A minibinder against the ClpS adaptor protein

The target was a putative ATP-dependent Clp protease adaptor protein, ClpS, from the Bacteroidota/Chlorobiota group.

Target sequence: MLVMTEGFPRRTLGAPAEPDVQPAPPEVEEADQEEENEGTDEPWFVILFNDEVHTFEEVIGQLVKATGCSRSEAEDMAWTVHNEGKATVYEGTFEECFEVQSVLKEIQLVTEIQG

Starting binder sequence: SRKRRIRRLIRALNKLDRMLTDLVNIMDKLAAAGLMTPKKERRMKRLHRRLARRFFKAARELGAFPPGKNPKKLPFVIFNVDTGKDIFVEIIYN

A model of the two together, with the target as the first chain:
């Protein structure tokens, strides 16, 4: 059994919120559409921060999984994180960076997206 | 098996809950820094809607299992990017 209730607005993300509407489940059957095509997009970046919890092998393995880079590239990034406290580990679209971050967070690595 | 299916659904719900929360936090940070543009906002909301669809699909599937003698409750709070309100979700299952 699924019970859903919508509350009062907590923050506006660039649009006003109106608290007097009863909540409904989001029913979104949107086909992928070619909306506005920008042609180019500014690159986004995933930043990995050092922590004292993970081994090098855990970090290297997760970097390969998240970014598809070579093990050698992942090892270089892991050493940069260790030595400099952080490293840029991916550059791409926002959607790509968000997916990379989500995979890195599977083992609770500390990350940030910048763009 | 039913128990394996339930475990998979719960793992998916927890993962999607984290992803949805992280995406809202990114949008909030950009807005607070004055770096949110209408294009970035539209793209990020579109991604959030896709992830929320997956979340609610998994929530409906878990909620379709009939509750047994000792039903379990699984709560989530999901932000609705179209209304700006939180959706309080409670899934009752076996």
């Amino acid at each position: 059994m699924l019970v859903m209730t919508e509350g009062f607005p907590r923050r506006t993300l660039g649009a006003p919120a109106e608290p007097d509407v009863q909540p409904a489940p989001p029913e979104v059957e949107e086909a992928d559409q070619e909306e506005e095509n920008e042609g180019t997009d500014e690159p986004w970046f995933v930043i990995l921060f050092n922590d004292e919890v993970h081994t090098f092998e855990e970090v290297i393995g997760q970097l390969v999984k998240a970014t598809g880079c070579s093990r050698s590239e992942a090892e270089d990034m892991a050493w940069t994180v260790h030595n400099e406290g952080k490293a840029t580990v991916y550059e791409g679209t926002f959607e790509e960076c968000f997916e990379v971050q989500s995979v890195l967070k599977e083992i609770q690595l500390v990350t940030e997206i910048q763009g | 098996s039913r128990k394996r299916r339930i475990r998979r659904l719960i793992r998916a719900l927890n993962k999607l809950d984290r992803m949805l929360t992280d995406l809202v936090n990114i949008m909030d940070k950009l807005a607070a820094a004055g770096l949110m543009t209408p294009k970035k906002e539209r793209r990020m909301k579109r991604l959030h809607r896709r992830l929320a669809r997956r979340f609610f699909k998994a929530a409906r599937e878990l909620g379709a299992f009939p509750p047994g003698k000792n039903p379990k409750k699984l709560p989530f709070v999901i932000f609705n990017v179209d209304t700006g309100k939180d959706i309080f979700v409670e899934i009752i299952y076996n």

All structures and binding effects described here were predicted, and none was measured.

The first trial changed binder glutamate 90 to isoleucine, and computed binding went down. Glu90, in the second strand, had made a backbone hydrogen bond with target Val3, whereas Ile90 held no lasting contact. The binder shifted and also lost contacts between its second helix and target Met1, Leu2 and Met4. Since isoleucine has the same backbone groups, the effect was presumably indirect. The starting design remained the incumbent.

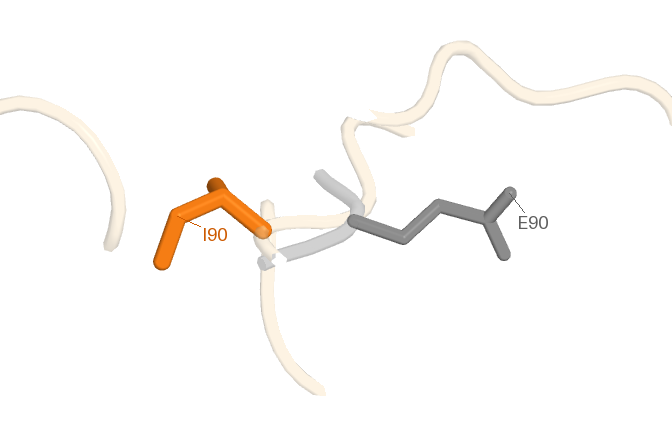
Glutamate 90 to isoleucine, with the old side chain gray and the new one orange; target residues, otherwise blue, are too distant to appear. Dashes in these pictures mark polar contacts in a single prediction; some don't hold up in repeat predictions, and the text doesn't count them.

The second trial combined methionine 19 to phenylalanine with phenylalanine 79 to tyrosine, and was predicted to be highly deleterious. Met19, in the first helix, had rested against target Phe98 and Ser102, and Phe79, in the first strand, against target Arg10. The variant could not be placed reliably on the target. Either larger side chain might have crowded its site, and neither was kept.

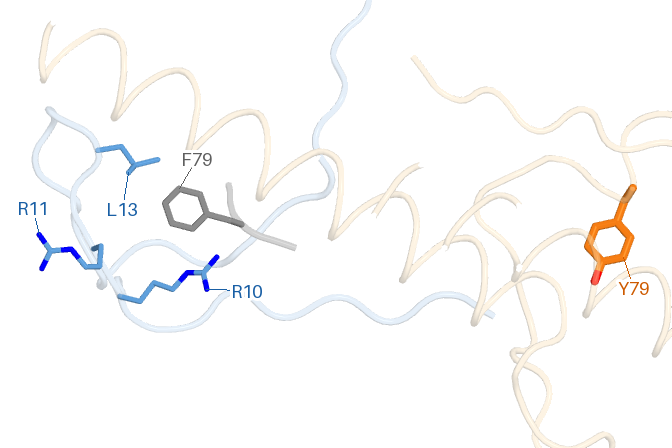
Phenylalanine 79 to tyrosine, with target Arg10, Arg11 and Leu13.

Leucine 30 to tyrosine and lysine 39 to tyrosine, tried together, were predicted to strengthen binding. In the first helix, Leu30 had only grazed target Trp44; Tyr30 packed against it and hydrogen-bonded to the backbone of target Gly115, a dual role suited to a ring bearing a hydroxyl. In the second helix, position 39 traded contact with target Glu38 for Thr40. This trial alone could not apportion the benefit, and the double mutant became the incumbent.

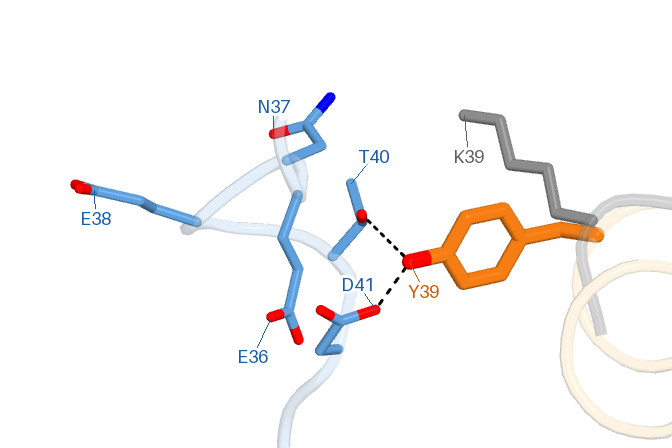
Lysine 39 to tyrosine, with target Glu36, Asn37, Glu38, Thr40 and Asp41.

Pairing leucine 47 to tyrosine with glutamate 90 to aspartate was predicted to be harmful. Leu47, in the second helix, had touched target Phe94, Glu95 and Phe98. Tyr47 gained a hydrogen bond to target Glu99 but let go of Phe94, while Asp90 preserved the backbone bond to target Val3. Exchanging hydrophobic packing for a polar contact may have been costly, though the aspartate could also have contributed. The incumbent stood.

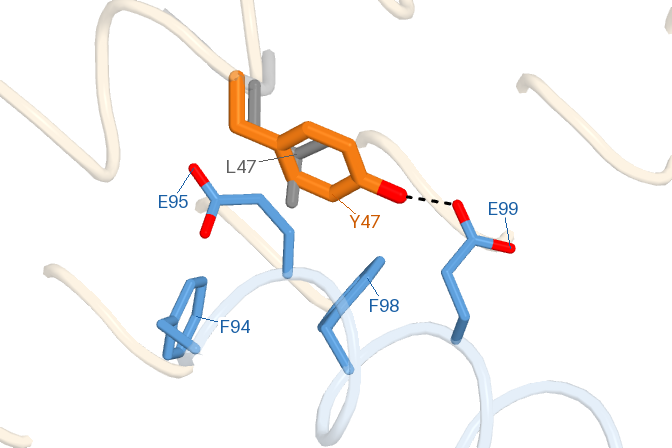
Leucine 47 to tyrosine, with target Phe94, Glu95, Phe98 and Glu99.

With leucine 23 changed to arginine, computed binding fell steeply. Leu23 had reached from the first helix to target Phe94 and Phe98, and the variant had no dependable bound arrangement. The likely reason was the cost of burying a charge where a hydrocarbon side chain had fitted. Leucine was retained.

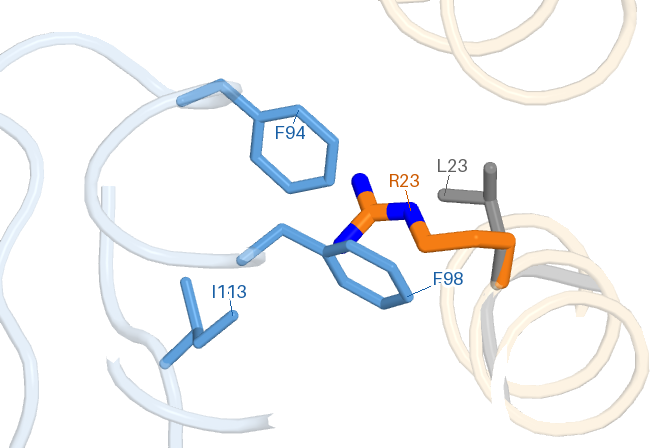
Leucine 23 to arginine, with target Phe94, Phe98 and Ile113.

Lysine 40 to valine, in the second helix, was predicted to weaken binding. Both side chains lay against target Trp44, and the variant even added salt bridges from binder Arg50 and Arg53 to target Asp32. The contacts did not explain the decline, and the mutation was dropped.

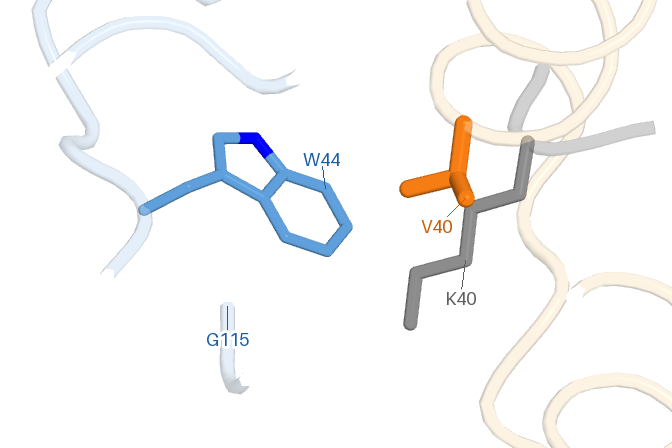
Lysine 40 to valine, with target Trp44 and Gly115.

The seventh trial joined lysine 85 to asparagine with glutamate 90 to phenylalanine, and computed binding went down. Lys85, in the second strand, had stretched along target Glu6, Gly7, Phe8 and Pro9. Neither new residue kept a stable contact, and the binder shifted, its helices losing contacts with target Met1, Leu2 and Ser102. This resembled the result with Ile90, suggesting that a hydrophobic residue there disturbed strand pairing, although shortening residue 85 may also have mattered. Both mutations were set aside.

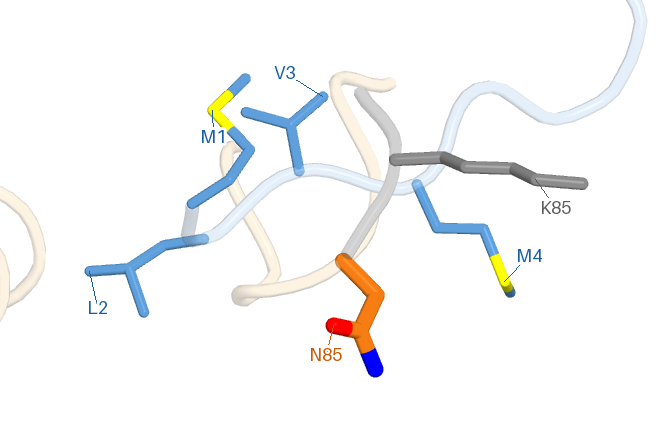
Lysine 85 to asparagine, with the old binder overlaid on the new pose and target Met1 through Met4 drawn.

Asparagine 25 to aspartate together with tyrosine 39 to lysine was predicted to be neutral. Position 25, in the first helix, had no persistent partner in either form, while Lys39 replaced packing against target Thr40 with a salt bridge to Asp41. The tolerated reversal pointed to Tyr30 as the main source of the earlier gain. The incumbent was unchanged.

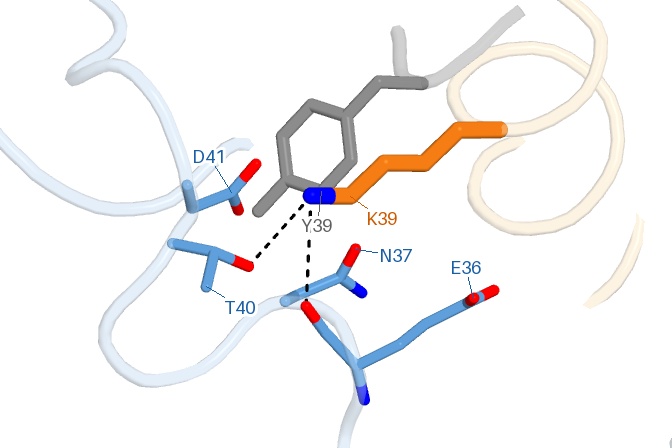
Tyrosine 39 to lysine, with target Glu36, Asn37, Thr40 and Asp41.

Aspartate 28 to glutamate, in the first helix, left computed binding about level. Asp28 had lacked a regular partner, whereas the longer glutamate formed a salt bridge with target Arg10 and a hydrogen bond to Thr12. Binder Met27 also met target Leu13, but binder Phe56 and Val89 parted from target Pro26 and Met4, respectively. Gains and losses may have cancelled, and aspartate stayed.

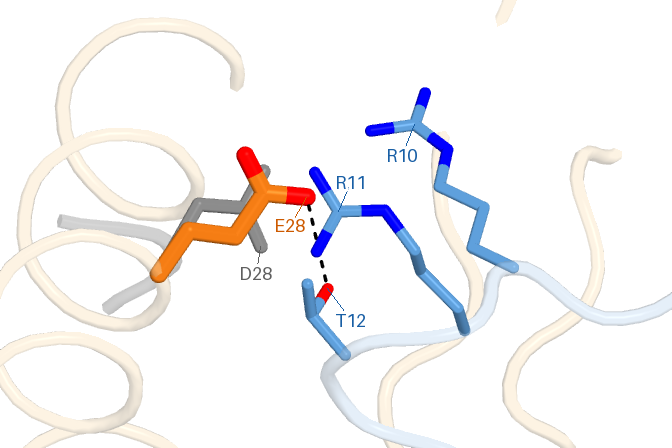
Aspartate 28 to glutamate, with target Arg10, Arg11 and Thr12.

The tenth trial, isoleucine 26 to methionine plus phenylalanine 88 to threonine, was predicted to be deleterious. In the first helix, Met26 still touched target Phe94 and Phe98 and also reached Ile113. In the second strand, Thr88 kept the backbone bond to target Thr5 but lacked the ring's packing over Thr5 and Gly7. That loss was a plausible cause, though it was not tested alone. The incumbent was kept.

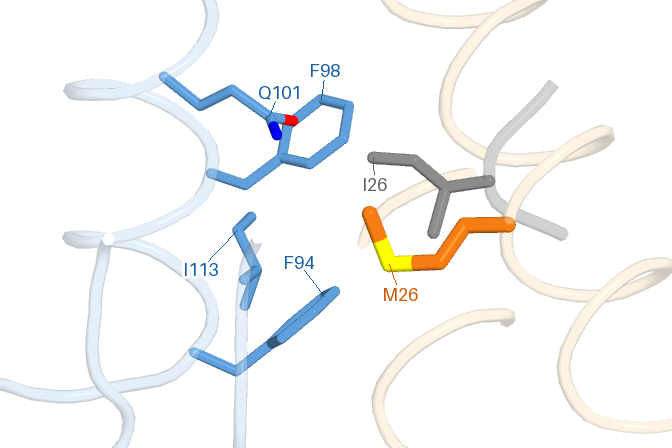
Isoleucine 26 to methionine, with target Phe94, Phe98, Gln101 and Ile113.

Aspartate 86 to serine, in the second strand, was predicted to be harmless. The backbone bond to target Gly7 survived, while the salt bridge and packing with target Arg10 disappeared, as did binder Phe79's contact with that arginine. The ion pair perhaps contributed little, or a new hydrogen bond from binder Lys40 to target Gly115 compensated. Serine was not adopted.

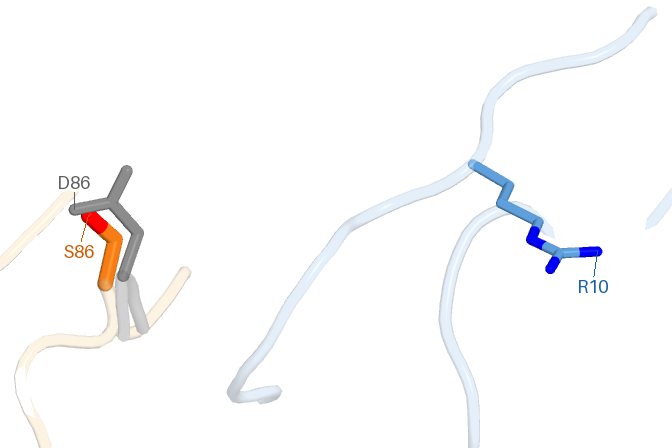
Aspartate 86 to serine, with target Arg10.

Methionine 44 to leucine was predicted to weaken binding greatly. Met44, in the second helix, had nestled against target Trp44 and Phe94, and no trustworthy model of the mutant complex emerged. Both side chains are hydrophobic, so shape probably mattered: branched leucine may not have fitted where slender, flexible methionine did. The incumbent kept Met44.

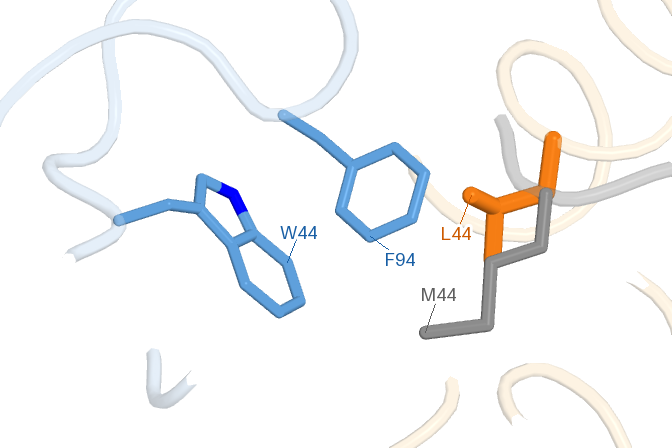
Methionine 44 to leucine, with target Trp44 and Phe94.

Isoleucine 87 to valine and isoleucine 92 to arginine, both in the second strand, were jointly predicted to be neutral. Ile87 had packed against target Met4, which the smaller valine merely brushed. Arg92 preserved both the backbone bond and the packing with target Met1. Some peripheral contacts changed, but these two positions appeared tolerant. Neither mutation was carried forward.

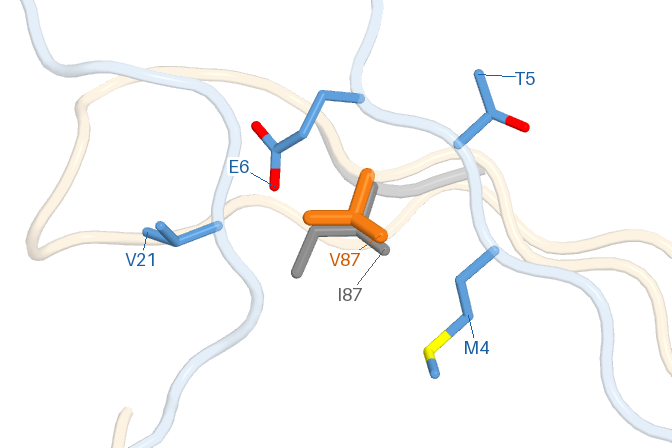
Isoleucine 87 to valine, with target Met4, Thr5, Glu6 and Val21.

Changing tyrosine 39 to asparagine made little difference to computed binding. The contact with target Thr40 vanished without replacement, which supported the inference that Tyr30 was the more useful of the two tyrosines. The incumbent stayed as it was.

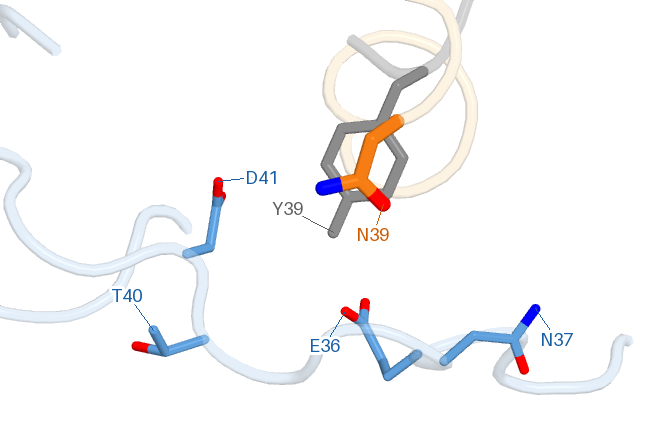
Tyrosine 39 to asparagine, with target Glu36, Asn37, Thr40 and Asp41.

With aspartate 22 changed to leucine, computed binding rose sharply. Asp22, in the first helix, had lain against target Phe98 while forming a salt bridge with Lys105. Leu22 gave up the bridge and packed against both Phe94 and Phe98. The binder shifted, bringing its Lys15 onto target Phe98 and into a salt bridge with Glu95. Binder Met19, Leu23 and Ile26 lost their respective contacts with target Ser102, Phe98 and Phe94, but found neighboring partners. A nonpolar side chain probably suited this aromatic surface better than a carboxylate, and the variant became the incumbent.

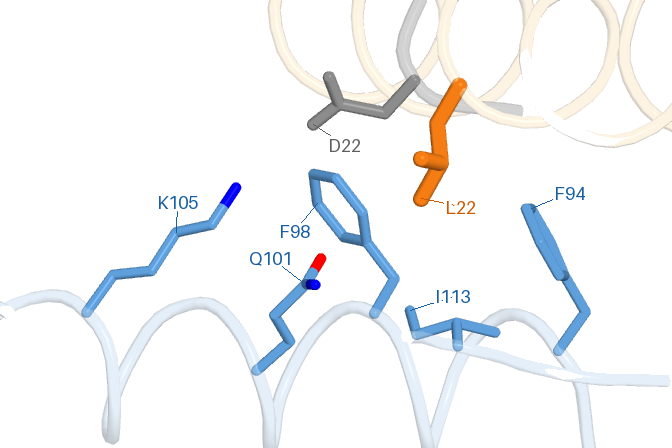
Aspartate 22 to leucine, with target Phe94, Phe98, Gln101, Lys105 and Ile113.

Arginine 50 to leucine, in the second helix, was predicted to be very harmful. Arg50 had made only glancing contact with target Asp41, yet the variant's placement on the target became uncertain. Direct contacts did not account for this, although longer-range attraction to the target's acidic loop might have been lost. The mutation was rejected.

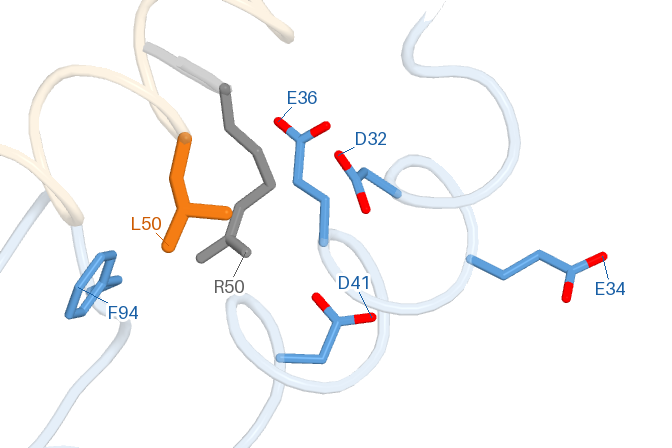
Arginine 50 to leucine, with target Asp32, Glu34, Glu36, Asp41 and Phe94.

The best design overall carried aspartate 22 to leucine, leucine 30 to tyrosine and lysine 39 to tyrosine. It was predicted to bind far better than the starting design, with a confidently modelled interface.

Final binder sequence: SRKRRIRRLIRALNKLDRMLTLLVNIMDKYAAAGLMTPYKERRMKRLHRRLARRFFKAARELGAFPPGKNPKKLPFVIFNVDTGKDIFVEIIYN

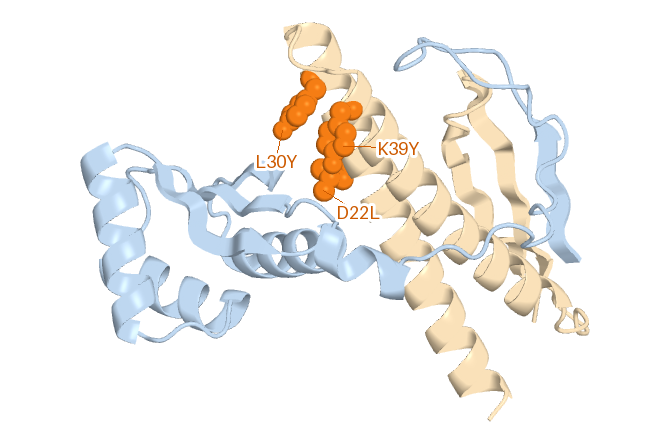
The whole final complex, with the target pale blue, the binder pale orange and the side chains that differ from the start as orange spheres.

The predictions favored a binder that covered target Trp44, Phe94 and Phe98 with well-fitted, largely nonpolar side chains: leucine at 22 and 23, methionine at 44, and tyrosine at 30, which also hydrogen-bonded to the target backbone. Paired mutations gave less certain support for binder Met19, Leu47, Lys85 and Phe88. Backbone pairing of the second strand with target Met1 through Gly7 formed the other part of the interface, with glutamate preferred at binder position 90. Lys40 and Arg50 were worth keeping in the binder, whereas its positions 25, 28, 39, 86, 87 and 92 tolerated the substitutions tried, and extra salt bridges did not reliably help. The changes to avoid in the binder were charge against the aromatic patch, leucine at 44, and hydrophobic replacements at 40, 50 or 90.